The target is a SAV_6107 family HEPN domain-containing protein from Terrabacter.

Target sequence: MTAAHLRRPPISVAVLDLLERARTTLESACRTTEASERYRDAHLGALRAAAALVAARTAPTPRARPRSVWQVLPGVAPELGEWADFFAACSAHRSVIDRGGHISARESDDLLRQAEMFLEIVQDLLGIPLTAPLPQSITPVSRSRATGT

Starting binder sequence: SKREELRKILKKIIKDFKKEAKKSNDVPKSSKEEYREYLLAVLASNGILESELSEAFVDTLVLYLYNIGDLEDDEEEDEENIDYLVDEYFSQ

The two are predicted to dock like this:
């Protein structure tokens, strides 16, 4: 079979594949009760959402190797530069946690909310209609504008 | 063939990553996790679906490319890695 037979569909199919991976990761974060694991899964979900957007916008010619998604994202979506900075800083915080540092339930919940907002922004930029909100299995919260995150 | 087309895509990716590693002479700066997600985005931009990749495929490619700036140019080793990746992709 040709490259088309290797499932080289329109970029949207491969992008949707990555986006579903991000959604699955954030669903896991919603279900996780342990604060460090929730923080890690929320950050990973955001990372995977950013990867989907990078894939959709034709990855730029690499300028420095190896690169993280957070270094590439501003090049393909300049409007998300502050988001990239925020999640890159979370990477450093994760390293502290992995070495035995503590993280509060509030900090993990805040990151999860930021990751959920980020996924919605990515889906909107990709032209993908919002579906049902991610489940709120631990901290039921209305998705009202009053949350302000 | 499907195998030859995947081989072509992998060769292009490896060539592009080598070219960029030589320009920067960079040691990897990002975590392997963040690099892995970038690599998956590159594969997806070439039409390769993440859901069709085994963990072994991704781990091998990540390990290889993450260190590519430290490796001597060895086309025989490149071909061996590509052969493994192609076989791994189609073994599923």
């Amino acid at each position: 079979m040709t490259a088309a037979h290797l499932r080289r569909p329109p970029i949207s199919v491969a992008v949707l594949d990555l986006l579903e991976r991000a959604r699955t990761t954030l669903e896991s974060a919603c279900r996780t009760t342990e604060a460090s694991e929730r923080y890690r899964d929320a950050h990973l979900g955001a990372l995977r959402a950013a990867a989907a957007l990078v894939a959709a916008r034709t990855a730029p010619t690499p300028r420095a190797r190896p690169r993280s998604v957070w270094q590439v994202l501003p090049g393909v979506a300049p409007e998300l530069g502050e988001w990239a900075d925020f999640f890159a800083a979370c990477s450093a915080h994760r390293s502290v946690i992995d070495r035995g540092g503590h993280i509060s339930a509030r900090e993990s919940d805040d990151l999860l909310r930021q990751a959920e907002m980020f996924l919605e922004i990515v889906q909107d930029l990709l032209g993908i209609p919002l579906t049902a909100p991610l489940p709120q299995s631990i901290t039921p919260v209305s998705r009202s504008r009053a949350t302000g995150t | 063939s499907k195998r030859e087309e995947l081989r072509k895509i992998l060769k292009k990716i490896i060539k592009d990553f080598k070219k960029e590693a030589k320009k920067s002479n960079d040691v990897p700066k990002s975590s392997k996790e963040e690099y892995r997600e970038y690599l998956l985005a590159v594969l997806a931009s070439n039409g390769i679906l993440e859901s069709e990749l085994s963990e072994a495929f991704v781990d091998t490619l990540v390990l290889y490319l993450y260190n590519i700036g430290d490796l001597e140019d060895d086309e025989e080793e490149d071909e061996e890695n590509i052969d493994y990746l192609v076989d791994e992709y189609f073994s599923q």

Every structure and binding effect described here is computed, not measured.

## Mutant 1

Problem: What happens with leucine in place of the binder's Glu5 and aspartate in place of Gly47?

Solution: Predicted binding is essentially unchanged, so the starting design remains the reference. Position 5, in helix 1, has no steady target contact either way, and Asp47, in a loop, only grazes target Ala14 and Ser12.

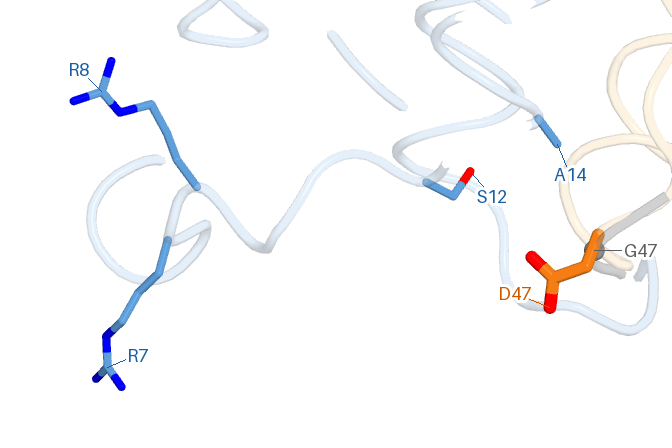
Aspartate in place of Gly47 near target Ser12 and Ala14, with the old residue gray, the new one orange and the target blue. Throughout, dashed lines are the polar contacts of just the one model drawn; the text follows the consensus of the predictions, so the two can differ.

## Mutant 2

Problem: How does the binder fare with tryptophan in place of Leu40 and tyrosine in place of Gly47?

Solution: The pair is predicted to diminish binding and is dropped. In helix 2, Trp40 presses against target Leu18 and Arg21, which leucine only brushed, while Tyr47 finds no steady partner. The binder shifts, perhaps to accommodate the added bulk.

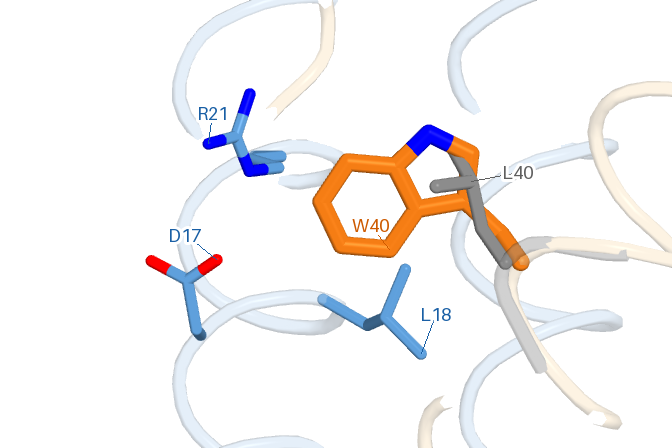
Tryptophan in place of Leu40, beside target Leu18 and Arg21.

## Mutant 3

Problem: What follows from leucine in place of Ser24 and alanine in place of Pro28?

Solution: The complex is predicted to be greatly destabilized, and the reference stays. Leu24, in helix 1, gains contact with target Arg65, but binder Phe17 loses it. Neither residue at 28 steadily touches the target, though removing proline may loosen that loop.

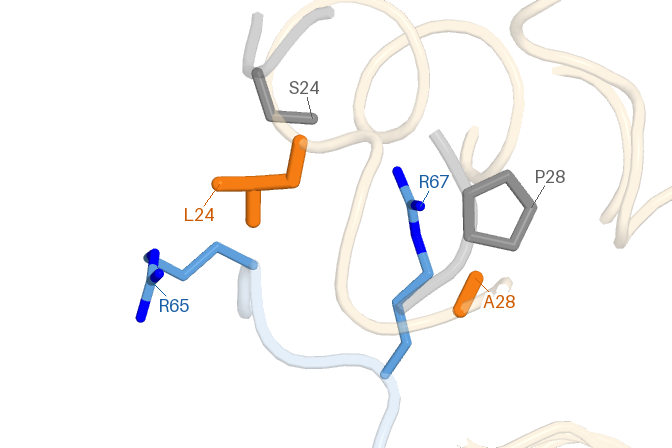
Leucine in place of Ser24 and alanine in place of Pro28 near target Arg65 and Arg67, with the old binder overlaid on the new pose.

## Mutant 4

Problem: What do phenylalanine in place of Asp16 and glutamine in place of Glu50 do?

Solution: They are predicted to diminish binding, and neither is kept. Phe16, in helix 1, rests on target Pro62. Loop residue Gln50 hydrogen-bonds to target Asp17 and Arg21, avoiding glutamate's repulsion from the former but losing its salt bridge to the latter. Removing two acids may be costly against this arginine-rich surface.

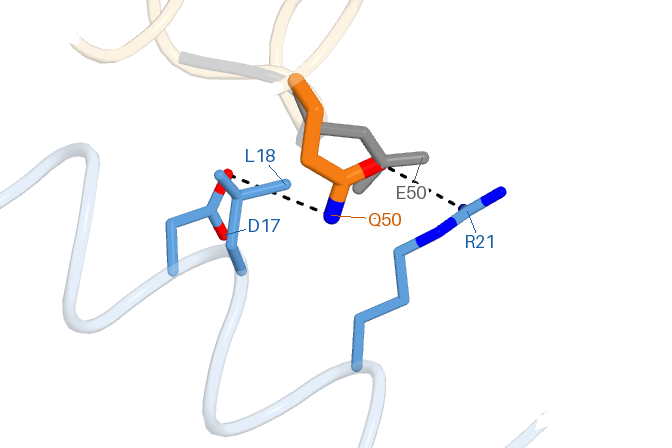
Glutamine in place of Glu50, beside target Asp17, Leu18 and Arg21.

## Mutant 5

Problem: What is the effect of aspartate in place of both Leu6 and Ala44?

Solution: A severe destabilization is predicted, and the mutant is discarded. No reliable pose emerges. Ala44, in helix 2, sat against target Ala14 and Leu18, a nonpolar patch probably unsuited to charge. Leu6 had no steady target contact but may support the binder's fold.

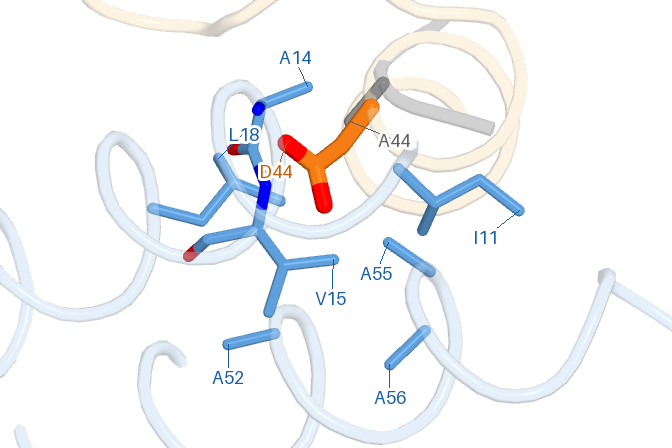
Aspartate in place of Ala44, modelled on the earlier pose near target Ala14, Leu18 and Ala55.

## Mutant 6

Problem: How do tryptophan in place of Glu33 and aspartate in place of Tyr38 affect helix 2's binding?

Solution: Predicted binding diminishes sharply, leaving the reference unchanged. The binder cannot be placed with confidence. Glu33 formed a salt bridge with target Arg94, and Tyr38 lay against target Arg65 and Val72. Losing either the charge or the ring could be responsible.

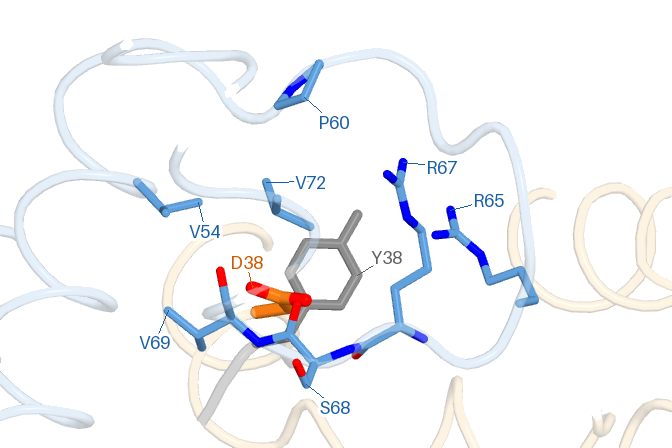
Aspartate in place of Tyr38, modelled on the earlier pose near target Arg65 and Val72.

## Mutant 7

Problem: What about aspartate in place of Glu34 and phenylalanine in place of Tyr38?

Solution: These mutations are predicted to destabilize the complex and are set aside. The shorter Asp34 keeps the hydrogen bond to target Ser91 and pairs with Arg94, but leaves Trp70. Phe38 trades target Arg65 for Val69. Binder Glu37 also loses its salt bridge to target Arg21, which may outweigh the gains.

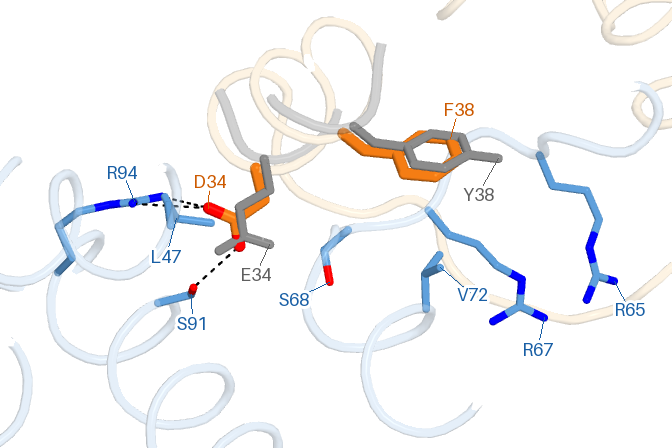
Aspartate in place of Glu34 and phenylalanine in place of Tyr38, near target Val72, Ser91 and Arg94.

## Mutant 8

Problem: What results from valine in place of Ser30 and alanine in place of Ser45?

Solution: Together they are predicted to boost binding, and this mutant becomes the reference. Loop residue Val30 meets target Arg67 and Ser68 as serine did, but with more nonpolar surface. Ala45 sits more loosely by target Ala55, though alanine may steady helix 2. Either could supply the gain.

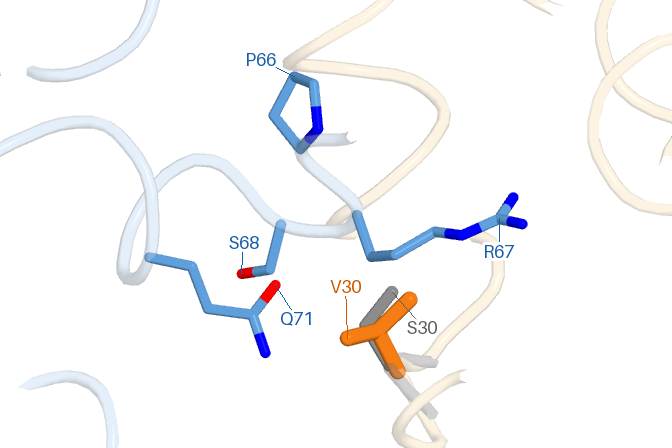
Valine in place of Ser30, beside target Arg67 and Ser68.

## Mutant 9

Problem: How does the reference respond to aspartate in place of Glu37 and lysine in place of Ala44?

Solution: Binding is predicted to diminish drastically, so both are rejected. No convincing pose is found. Glu37 bridged target Arg21 and Arg48, which a shorter acid may struggle to reach. Lys44, like aspartate earlier, brings charge to a nonpolar site.

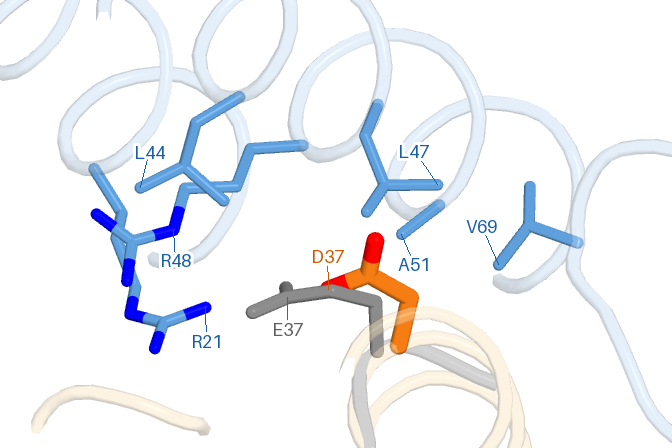
Aspartate in place of Glu37, modelled on the earlier pose near target Arg21 and Arg48.

## Mutant 10

Problem: What happens with leucine in place of Ile9, isoleucine in place of Val42 and tyrosine in place of Leu49?

Solution: The trio is predicted to destabilize the complex greatly and is dropped. Helix positions 9 and 42 lack steady target contacts before and after, and loop residue Tyr49 touches target Val13 and Ala14 as leucine did. These contacts do not explain the loss.

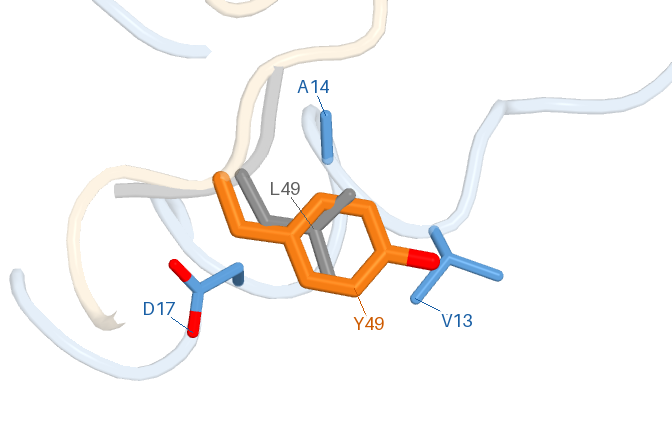
Tyrosine in place of Leu49, beside target Val13 and Ala14.

## Mutant 11

Problem: What does arginine in place of both Glu34 and Glu37 do?

Solution: Predicted binding falls steeply, and the reference stands. The pose becomes uncertain. Glu34 hydrogen-bonded to target Ser68 and Ser91, while Glu37 paired with target Arg21 and Arg48. Reversing the charges probably turns attraction into repulsion.

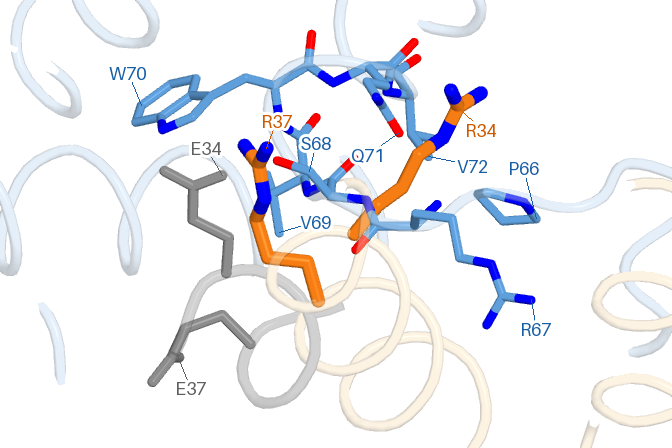
Arginine in place of Glu34 and Glu37, modelled on the earlier pose near target Ser68, Val69 and Trp70.

## Mutant 12

Problem: What follows from lysine in place of Glu20, aspartate in place of Val30 and alanine in place of Leu40?

Solution: The prediction is a much less stable complex, so none is kept. No dependable pose results. Glu20, in helix 1, lay against target Ala64 and Arg65, where lysine may be repelled. Asp30 gives up valine's nonpolar surface, and Ala40 shrinks a residue that only skimmed the target.

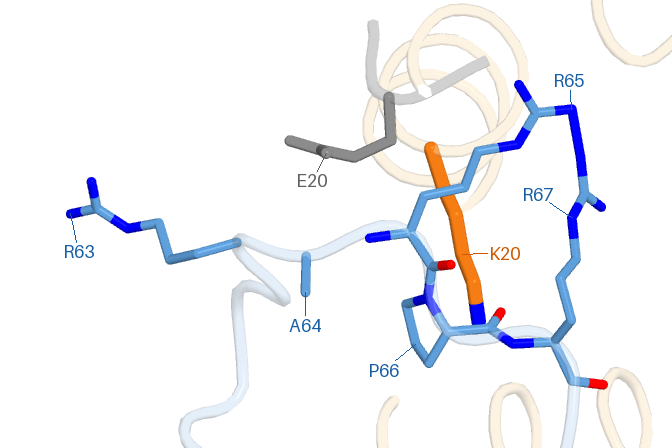
Lysine in place of Glu20, modelled on the earlier pose near target Ala64 and Arg65.

## Mutant 13

Problem: What comes of glutamate in place of Lys12, lysine in place of Arg36 and lysine in place of Ser51?

Solution: The combination is predicted to stabilize the complex and becomes the reference. In helix 1, position 12 moves from target Thr61 to Pro62, and its negative charge may suit the neighboring target Arg63. Loop residue Lys51 replaces serine's hydrogen bonds with packing against the oppositely charged target Asp17. Lys36 still faces like charges, now target Arg48 as well as Arg21. No mutation can be credited alone.

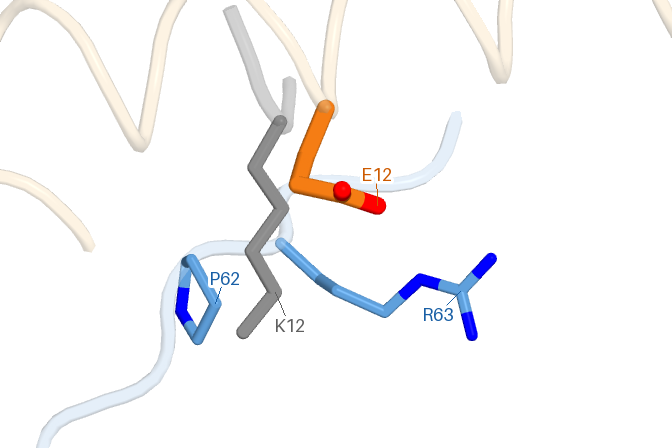
Glutamate in place of Lys12 near target Pro62 and Arg63, with the old binder overlaid on the new pose.

## Mutant 14

Problem: How does the binder fare with leucine in place of Glu37, alanine in place of Leu39 and glutamine in place of Leu49?

Solution: These are predicted to diminish binding greatly and are discarded. Leu37 still lies against target Leu47 and Arg48 but forfeits both salt bridges, a likely cost. Ala39 loses a faint contact with target Ala64, and the polar Gln49 leaves target Leu18 for Val13 and Asp17.

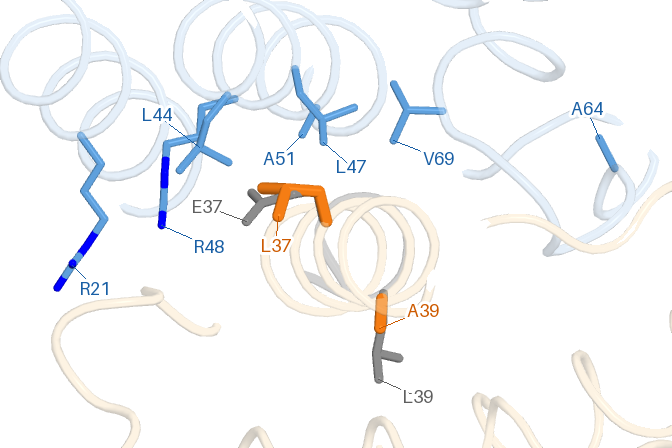
Leucine in place of Glu37 and alanine in place of Leu39, near target Arg21, Arg48 and Ala64.

## Mutant 15

Problem: What is the effect of valine in place of Glu20 and alanine in place of Glu55?

Solution: A large destabilization is predicted, and the reference holds. Position 20 moves from target Pro66 to Arg65. In helix 3, Ala55 cannot make glutamate's salt bridges to target Arg21 and Arg48, and binder Glu34 loses its hydrogen bond to target Ser68. Lost charge pairing plausibly contributes.

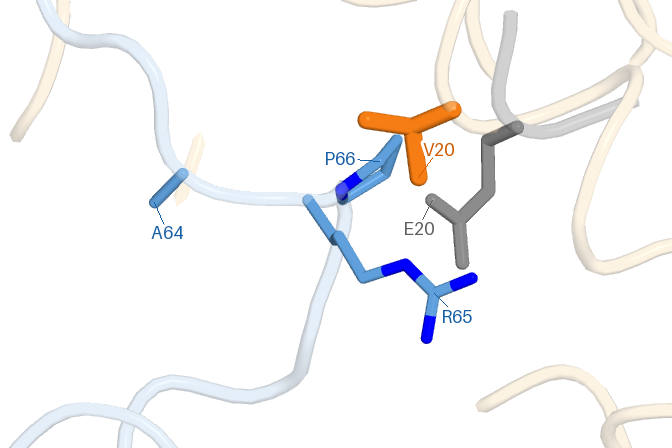
Valine in place of Glu20 near target Arg65 and Pro66, with the old binder overlaid on the new pose.

## Mutant 16

Problem: What about glutamate in place of Asp16, glutamine in place of Glu34 and phenylalanine in place of Tyr38?

Solution: Though conservative, they are predicted to diminish binding severely and are rejected. The binder has no trustworthy placement. Asp16 paired with target Arg63, Glu34 hydrogen-bonded to target Ser68 and Ser91, and Tyr38 nestled among target Val54, Ala64, Arg67 and Val72. Exact length, charge or a hydroxyl may matter here.

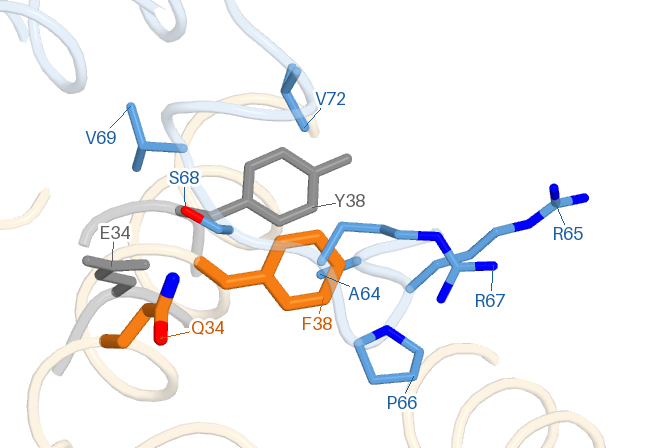
Glutamine in place of Glu34 and phenylalanine in place of Tyr38, modelled on the earlier pose near target Arg67, Ser68 and Val72.

## Mutant 17

Problem: What do tyrosine in place of Leu49 and glycine in place of Glu52 do?

Solution: They are predicted to boost binding, giving a new reference. Tyr49 covers target Asp17 as well as leucine's partners, Ala14 and Leu18. Position 52 has no steady target contact either way, but glycine may let the loop adjust. Tyr49 also appeared in mutant 10, so its value probably depends on the accompanying mutations.

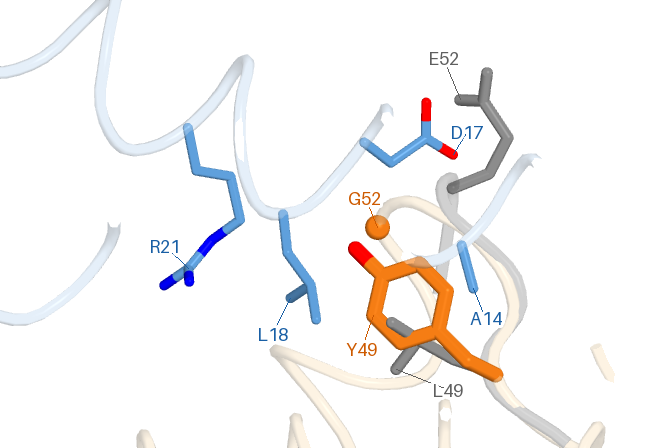
Tyrosine in place of Leu49 and glycine in place of Glu52, near target Ala14, Asp17 and Leu18.

## Mutant 18

Problem: What results from tryptophan in place of Tyr35 and leucine in place of Glu55?

Solution: The complex is predicted to be destabilized, so the reference is retained. In helix 2, Trp35 keeps contact with target Pro66 but loses Arg65 and tyrosine's hydrogen bond to the target's Ala64 backbone. Leu55 touches target Arg21 without either salt bridge. Both losses may contribute.

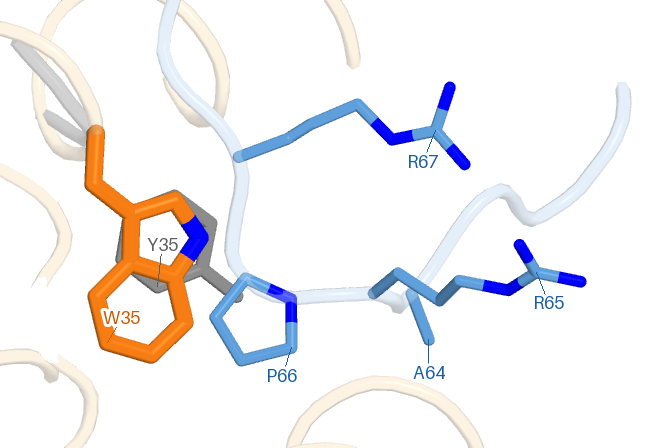
Tryptophan in place of Tyr35, beside target Ala64, Arg65 and Pro66.

## What the predictions favor

The best design is mutant 17, which includes the mutations of mutants 8 and 13 and is predicted to bind far better than the start, with a confidently modelled interface.

Final sequence: SKREELRKILKEIIKDFKKEAKKSNDVPKVSKEEYKEYLLAVLAANGIYEKGLSEAFVDTLVLYLYNIGDLEDDEEEDEENIDYLVDEYFSQ

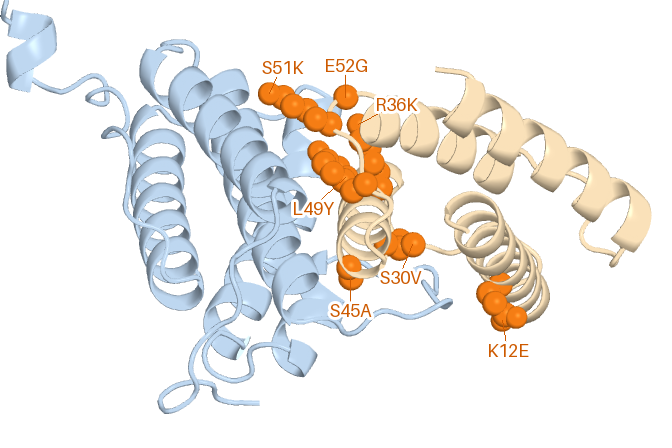
The final complex, with the target pale blue, the binder pale orange and side chains that differ from the start as orange spheres.

Because mutations came in groups, individual preferences are inferences. The predictions favor acids facing the target's arginines: binder Glu37 and Glu55 at Arg21 and Arg48, Glu33 at Arg94, and Asp16 at Arg63. Binder Glu34 supplies hydrogen bonds to target Ser68 and Ser91.

Along the target's loop from Pro62 to Ser68, they favor binder Tyr35 and Tyr38, nonpolar Val30, and acidic Glu12 and Glu20. Against the target's helices, they favor small nonpolar residues at binder positions 41 and 44, with Tyr49 and Lys51 by target Asp17 in the final loop sequence.

The changes to avoid are charge at binder position 44, reversing or removing the interface acids, shortening Glu34 or Glu37, and replacing Tyr35 or Tyr38, even with another aromatic residue.